# Redesigning a minibinder against a bacterial cupin

The target is a bacterial cupin type-2 domain-containing protein, or possibly one domain of it: MTTIPKIPRRIVTGHKNGKSVIAEDAIVNNVSEDFPGLVISDIWSTDSMPVDLEKETRIPNTAIPHTPVNGSYFRYVHIPPDKDLGIMPTSAGEPHPLMHQTQTLDYIIILSGEIYLILEEGETLLKAGDIVVQRGTNHAWSNRSDTPCIQLAILLDAKK

The starting design is a helical minibinder of 66 residues: SEKEWHERMYRSAMNGLSYRIKNGKIDEEWVEKYRKFLLKRGKYYTPEQRERFRKLIEKAEEAVAR

In silico complex, binder last:
Amino acid sequence: MTTIPKIPRRIVTGHKNGKSVIAEDAIVNNVSEDFPGLVISDIWSTDSMPVDLEKETRIPNTAIPHTPVNGSYFRYVHIPPDKDLGIMPTSAGEPHPLMHQTQTLDYIIILSGEIYLILEEGETLLKAGDIVVQRGTNHAWSNRSDTPCIQLAILLDAKK
Amino acid sequence: SEKEWHERMYRSAMNGLSYRIKNGKIDEEWVEKYRKFLLKRGKYYTPEQRERFRKLIEKAEEAVAR
């Protein structure tokens, strides 16, 4: 049974006549699904540090979203079970098909479901409420369960 | 490497589409997801890989039409 991807509500605050207000209140509309079944909702991005509070930098709707240089990328990810992505159990020594690396510091929270974080050496099961600080390491997410995992991720552009 | 990454994505996408056809988990929404994948990612694949993928999409389209 195919589940419908959850797309979150996003509230953005701002100012009107010098007073704090709700500037946006809507279901996220910048959603990508470059790999079938893997759905990413773009929440916010920044392109400087310190952050310019008057500026939003949108991530282009491309096959591989990139964290802006000197900036950040805030996303909400629907990760279906591996079997629904066509990912079969791998042979010993063969990397998970979606193993990858970015030059970012990532703050990751599992909001619902469960998922394995796979590194070159070692793996660990994560459940709702678990937190990861990913320091630019080669990694994969493997959902070995029968239900989707919802992951919240904040990626900060990093230097080596 | 980048080449290995694209190769793994190709295999996973082919396996996923094949799995959905075999298990009756294919509908027009999923066919469109795979069409979009090939459109965006096809430049990284050989002509033979693209044609093989296209034929599998056609098989999916036939399954949905029933």
């Amino acid at each position: 049974m195919t589940t419908i991807p959850k797309i979150p509500r996003r509230i953005v605050t701002g100012h009107k006549n010098g007073k704090s207000v709700i500037a946006e209140d809507a279901i996220v509309n910048n959603v990508s699904e470059d790999f079938p079944g893997l759905v990413i909702s773009d929440i916010w991005s920044t392109d400087s540090m310190p952050v310019d509070l008057e500026k939003e930098t949108r991530i282009p709707n491309t096959a591989i979203p990139h964290t802006p240089v000197n900036g950040s990328y805030f996303r909400y990810v629907h990760i279906p079970p591996d079997k629904d992505l066509g990912i079969m159990p791998t042979s010993a020594g063969e990397p998970h098909p979606l193993m990858h690396q970015t030059q970012t510091l990532d703050y990751i929270i599992i909001l619902s479901g469960e998922i394995y974080l796979i590194l070159e050496e070692g793996e660990t099961l994560l459940k709702a409420g678990d937190i990861v600080v990913q320091r630019g390491t080669n990694h994969a997410w493997s959902n070995r369960s029968d239900t989707p995992c919802i992951q919240l991720a904040i990626l900060l552009d990093a230097k080596k | 490497s980048e080449k290995e990454w694209h190769e793994r994505m190709y295999r996973s996408a082919m396996n996923g589409l094949s799995y959905r056809i075999k298990n009756g988990k294919i509908d027009e929404e999923w066919v469109e997801k795979y069409r979009k994948f090939l459109l965006k990612r096809g430049k990284y694949y050989t002509p033979e890989q693209r044609e093989r993928f296209r034929k599998l999409i056609e098989k999916a389209e036939e399954a949905v039409a029933r």

The site is mostly loops. One side is the target's E33–G37 stretch, where the acidic E33 and D34 precede the nonpolar F35 and P36. The rest includes the short helical segment K83–L85, the adjoining G86 and I87, and the P97–M99 loop. The binder meets this surface with its first two helices.

All structures and binding effects here are computed, with a model scoring each interface, and none is measured.

## Round 1: S18A

The binder's S18, on helix 1, has no consistent partner on the target. With alanine there, predicted binding is unchanged. A18 finds no partner either, so the hydroxyl probably matters little, and the starting design remains the current lead.

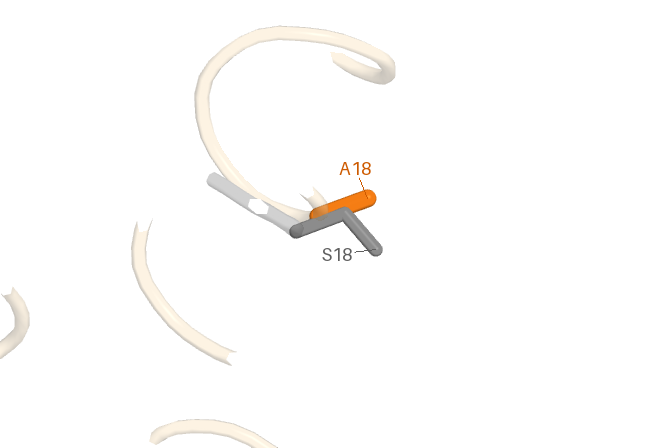
S18A is shown with the old side chain gray and the new one orange; target residues, blue in these close-ups, are too distant to appear. Each close-up shows one of several predicted models, with close polar atoms joined by dashes; the description keeps to bonds found in a majority of the models.

## Round 2: G16L + K40Q

G16 on helix 1 grazes the target's L85 and G86, while K40 on helix 2 forms a salt bridge with the target's D34. The pair ranks lower and is dropped. The model cannot place this variant reliably. Leucine may need more room than glycine leaves, or the lost charge may matter.

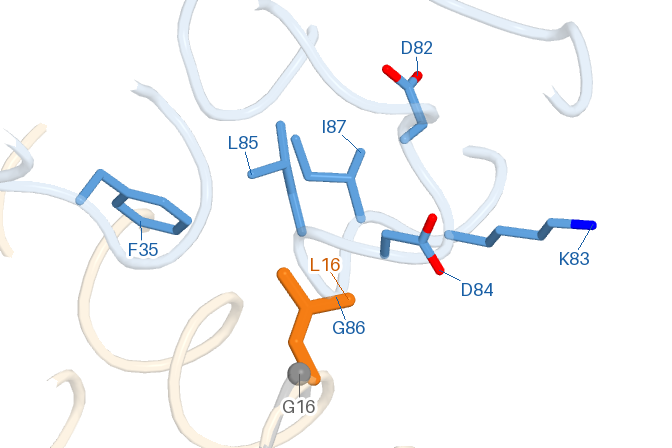
G16L is overlaid on the earlier complex, near target residues F35 and D82–I87.

## Round 3: W5K

W5 on helix 1 rests against the target's L98 and H100. The lysine variant ranks about level and is not kept. K5 only brushes H100, and the binder's K40 loses its bridge to D34, which suggests that neither the ring nor that bridge is essential in this design.

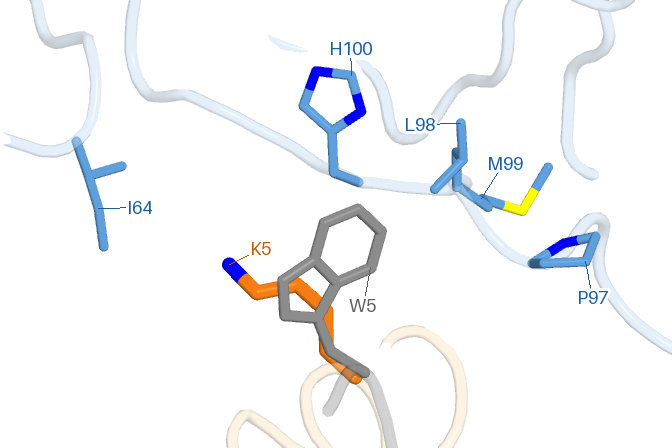
W5K is shown with target residues I64 and P97–H100.

## Round 4: R8F

R8 on helix 1 lies against the target's P97 and hydrogen-bonds to the backbone of P97 and M99. Phenylalanine is predicted to improve binding, and this variant becomes the current lead. F8 contacts the target's I87, P97 and L98, although the binder's W5 leaves H100. Covering this hydrophobic patch apparently outweighs the lost hydrogen bonds.

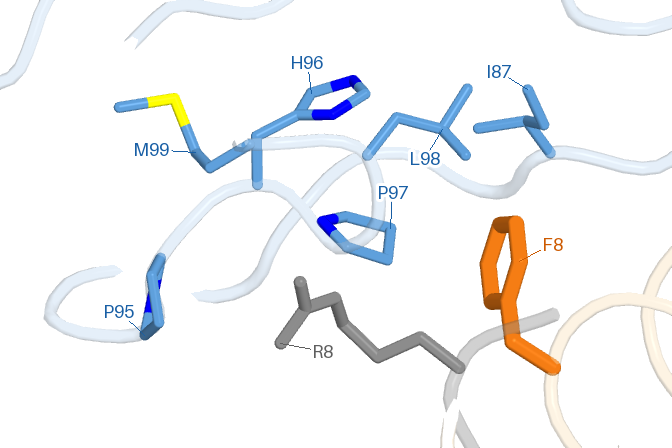
R8F is shown with target residues I87 and P95–M99.

## Round 5: R41F

R41 on helix 2 initially hydrogen-bonds to the backbone of the target's A63, but in the current lead it merely skims D34. R41F is superior by the score and is carried forward. F41 settles against D34, and the neighboring binder residue K40 now packs there too. The gain plausibly reflects a snugger fit, even beside an acidic residue.

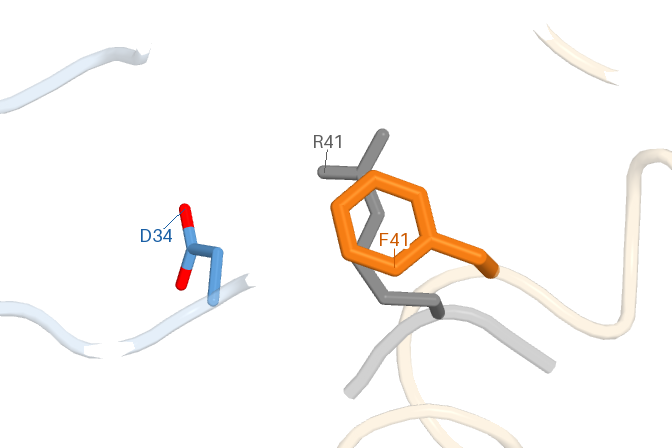
R41F is shown beside the target's D34.

## Round 6: F8R + S12M

F8 covers the target's I87, P97 and L98, and S12, one turn along helix 1, touches the target's F35. With arginine restored and methionine added, predicted binding is improved, so the current lead now carries S12M + R41F.

M12 reaches F35, I87, P97 and L98 at once. R8 regains its packing and backbone hydrogen bond at P97, and the binder's W5 contacts L98. Methionine seems to take over the hydrophobic patch while arginine supplies a polar contact, though neither change is tested alone.

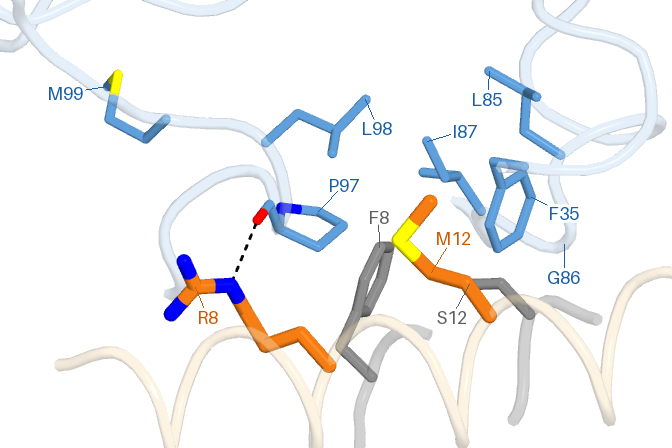
F8R + S12M is shown with target residues F35, L85–I87 and P97–M99.

## Round 7: M12W

M12 spans the target's F35, I87, P97 and L98. Tryptophan in its place ranks far lower, so methionine stays. W12 keeps the other partners but misses I87, while the binder's A13 and Y19 come away from the target's F35 and K83, respectively. The bulky, rigid ring probably keeps helix 1 from seating closely.

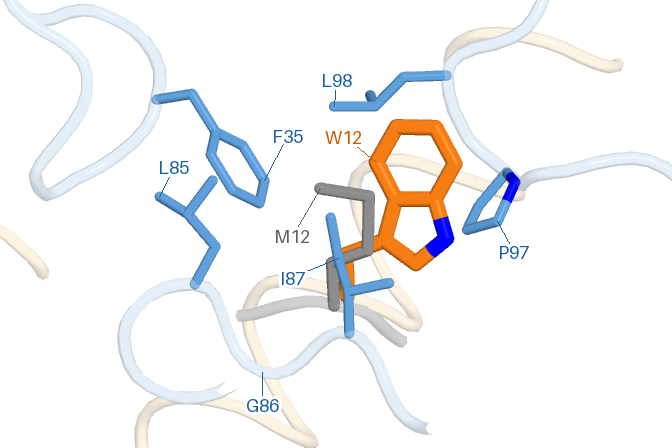
M12W is shown among target residues F35, L85–I87, P97 and L98.

## Round 8: Q49K

Q49 sits on helix 3 and makes no lasting contact with the target. Lysine leaves predicted binding essentially unchanged and is not adopted. K49 also stays out of the interface, presumably leaving its charge with nothing to engage.

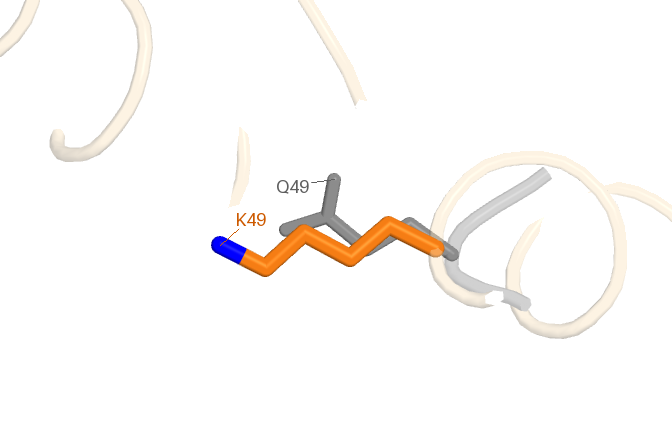
Q49K is shown with no target residue near enough to draw.

## Round 9: A13K + Y19F

On helix 1, A13 sits against the target's F35 and Y19 against its K83. Together these changes are predicted to impair binding severely, and both are discarded. No dependable binding arrangement emerges. A long, charged lysine crowding F35 is a plausible cause, but loss of the tyrosine hydroxyl could also contribute.

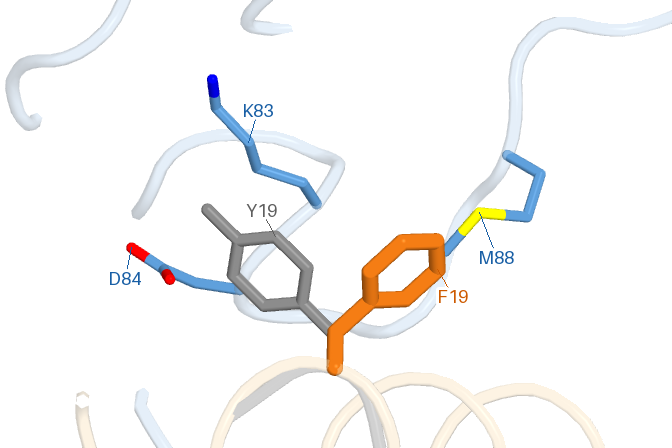
Y19F is overlaid on the earlier complex, near target residues K83, D84 and M88.

## Round 10: R8E + K33L

R8 packs and hydrogen-bonds at the target's P97. K33 on helix 2 lies along the target's E33 and P36 and forms a salt bridge with E33. The variant is far inferior by the score, and the current lead stands.

The binder shifts on the target, with E8 scarcely reaching P97 and L33 retaining only packing against E33. Both polar interactions are gone, and either loss could account for the movement.

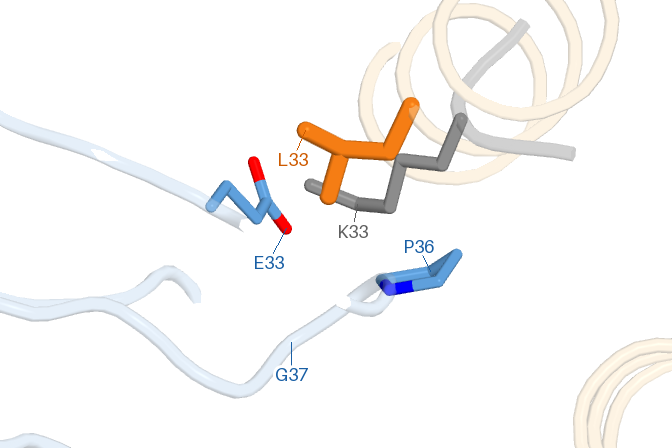
K33L is shown with target residues E33, P36 and G37.

## Round 11: K3R + E7Q

K3 and E7 lie early in helix 1, neither in steady contact with the target. The pair ranks about the same as the current lead and is left behind. R3 and Q7 are equally unengaged, as one might expect of positions facing solvent.

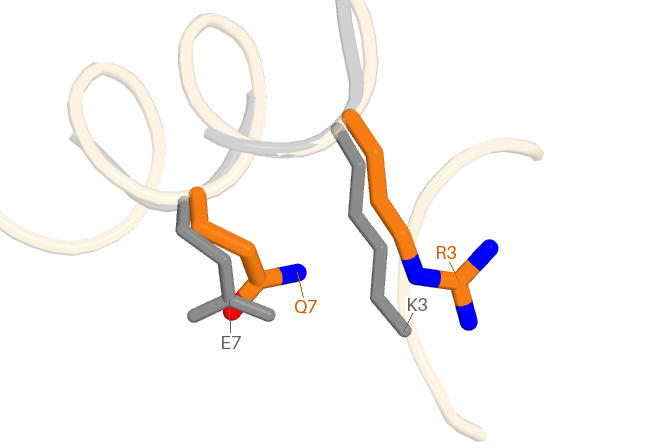
K3R + E7Q is shown with no target residue within drawing range.

## Round 12: M12F + Y19F

M12 links the target's F35 to I87, P97 and L98, while Y19 leans on the target's K83. With phenylalanine at both positions, predicted binding is sharply reduced, and neither is retained.

F12 trades P97 for L85, and F19 keeps K83 while adding G86. The binder's R8 loses its hold on P97, and A13 leaves F35. The resemblance to M12W suggests that a ring fits poorly at position 12, although Y19F may share the blame.

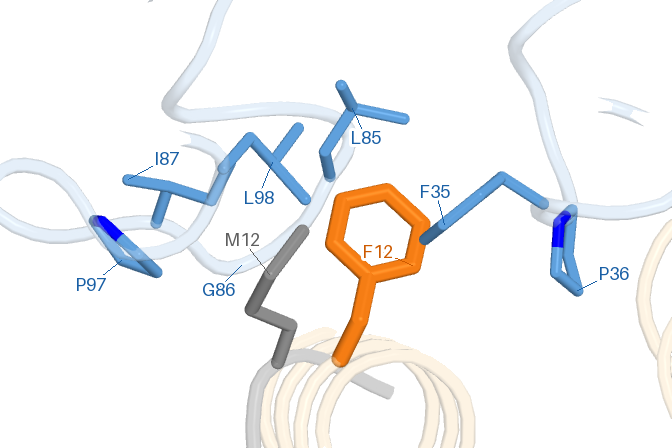
M12F is shown with target residues F35, P36, L85–I87, P97 and L98.

## Round 13: M12D + F37R

M12 fills the hydrophobic patch, and F37 on helix 2 covers the target's F35 and P36. This combination ranks much lower and is set aside. The model finds no convincing complex, so there are no new contacts to interpret. Both changes bring charge to nonpolar surfaces, where shedding water would likely be costly.

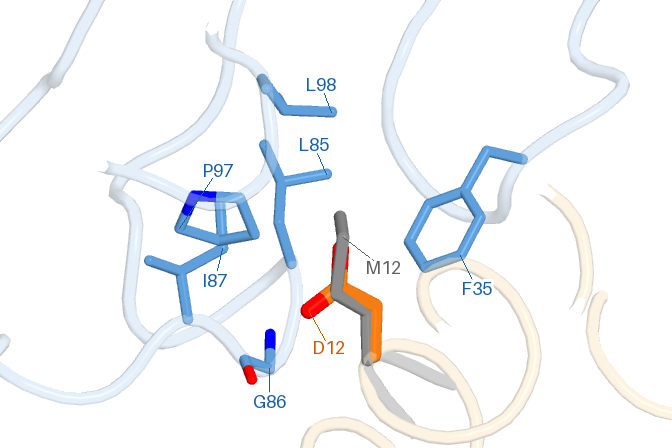
M12D is overlaid on the earlier complex, among target residues F35, L85–I87, P97 and L98.

## Round 14: K33H + K40M

The binder's K33 and K40 form salt bridges with the target's E33 and D34 and also pack along that loop. Replacing both is predicted to impair binding greatly, so the lysines remain. The variant's placement is uncertain. Methionine is neutral and histidine mostly so, which probably leaves the acidic pair without complementary charges.

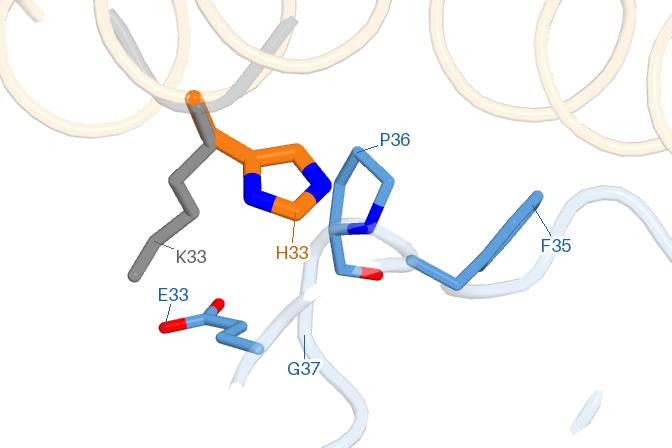
K33H is overlaid on the earlier complex, beside target residues E33 and F35–G37.

## Round 15: R8D + R20F

On helix 1, R8 holds the target's P97 and R20 forms a salt bridge with the target's D84. The result is markedly inferior by the score and is not carried forward.

D8 has no stable contact, and F20 only skims the target's K83, L85 and G86. The binder's A13, N15 and Y19 also lose their packing on F35, G86 and K83, respectively. Removing both arginines appears to loosen much of the helix, but their shares cannot be separated.

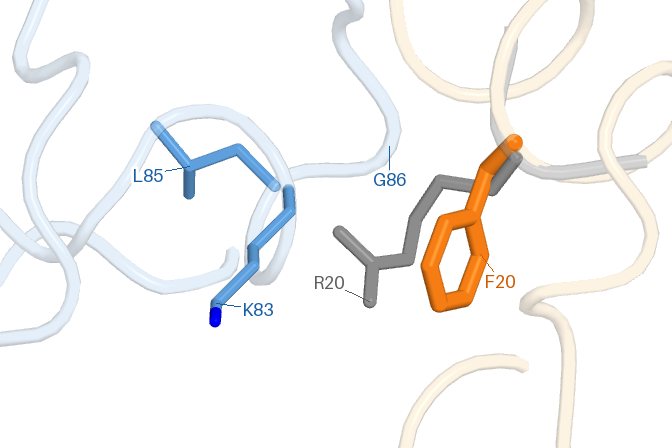
R20F is shown near target residues K83, L85 and G86, with the old binder overlaid on the new complex.

## Round 16: M9L + W30M

M9 on helix 1 contacts the target's F35, and W30 on helix 2 lies over its P36 and G37. The pair ranks higher and becomes the current lead.

L9 maintains the F35 contact, while M30 only grazes P36. The binder's Y19 and R20 now pack against the target's D84, and R20 exchanges its salt bridge for a hydrogen bond to the D84 backbone. A smaller residue at position 30 may let the binder settle toward D84, but neither change can be credited alone.

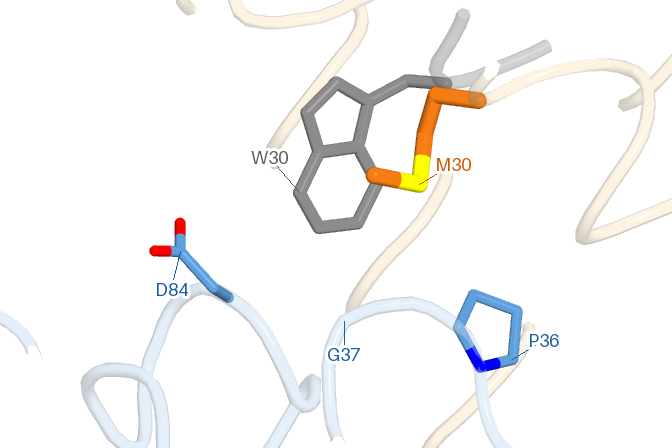
W30M is shown with target residues P36, G37 and D84.

## The final design: M9L + S12M + W30M + R41F

The best design overall ranks far higher than the start and has a confidently predicted interface: SEKEWHERLYRMAMNGLSYRIKNGKIDEEMVEKYRKFLLKFGKYYTPEQRERFRKLIEKAEEAVAR

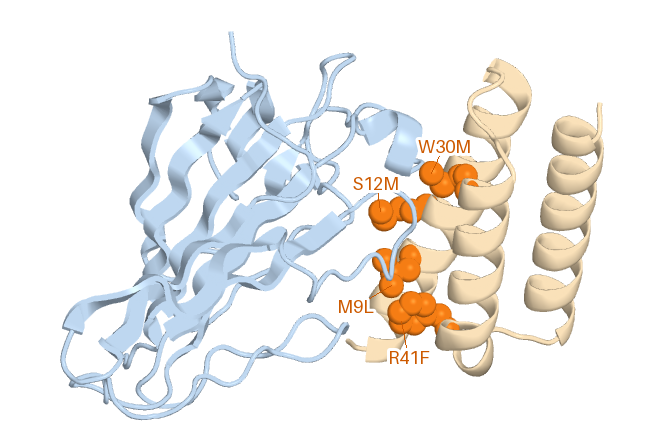
The final complex shows the target in pale blue and the binder in pale orange, with side chains that differ from the start as orange spheres.

## What this target wants from a binder

The predictions favor a hydrophobic center built around the target's F35. A flexible methionine at binder position 12 connects F35 to I87, P97 and L98. The binder's L9, small A13 and aromatic F37 also surround F35, while its Y34 and F37 cover P36.

Around that center, the favored design uses positive side chains. The binder's K33 and K40 pair with the target's E33 and D34, with F41 packing alongside, and R8 bonds to the backbone of P97. The target's D84 receives packing from Y19, a backbone hydrogen bond from R20 and a salt bridge from the binder's loop residue K25.

The predictions argue against tryptophan at position 12. On the less direct evidence of paired changes, they also disfavor phenylalanine there, charges beside F35, bulk at position 16, acids at position 8 and removal of both lysines facing E33 and D34. The changes tried at binder positions 3, 5, 7, 18 and 49 make little predicted difference.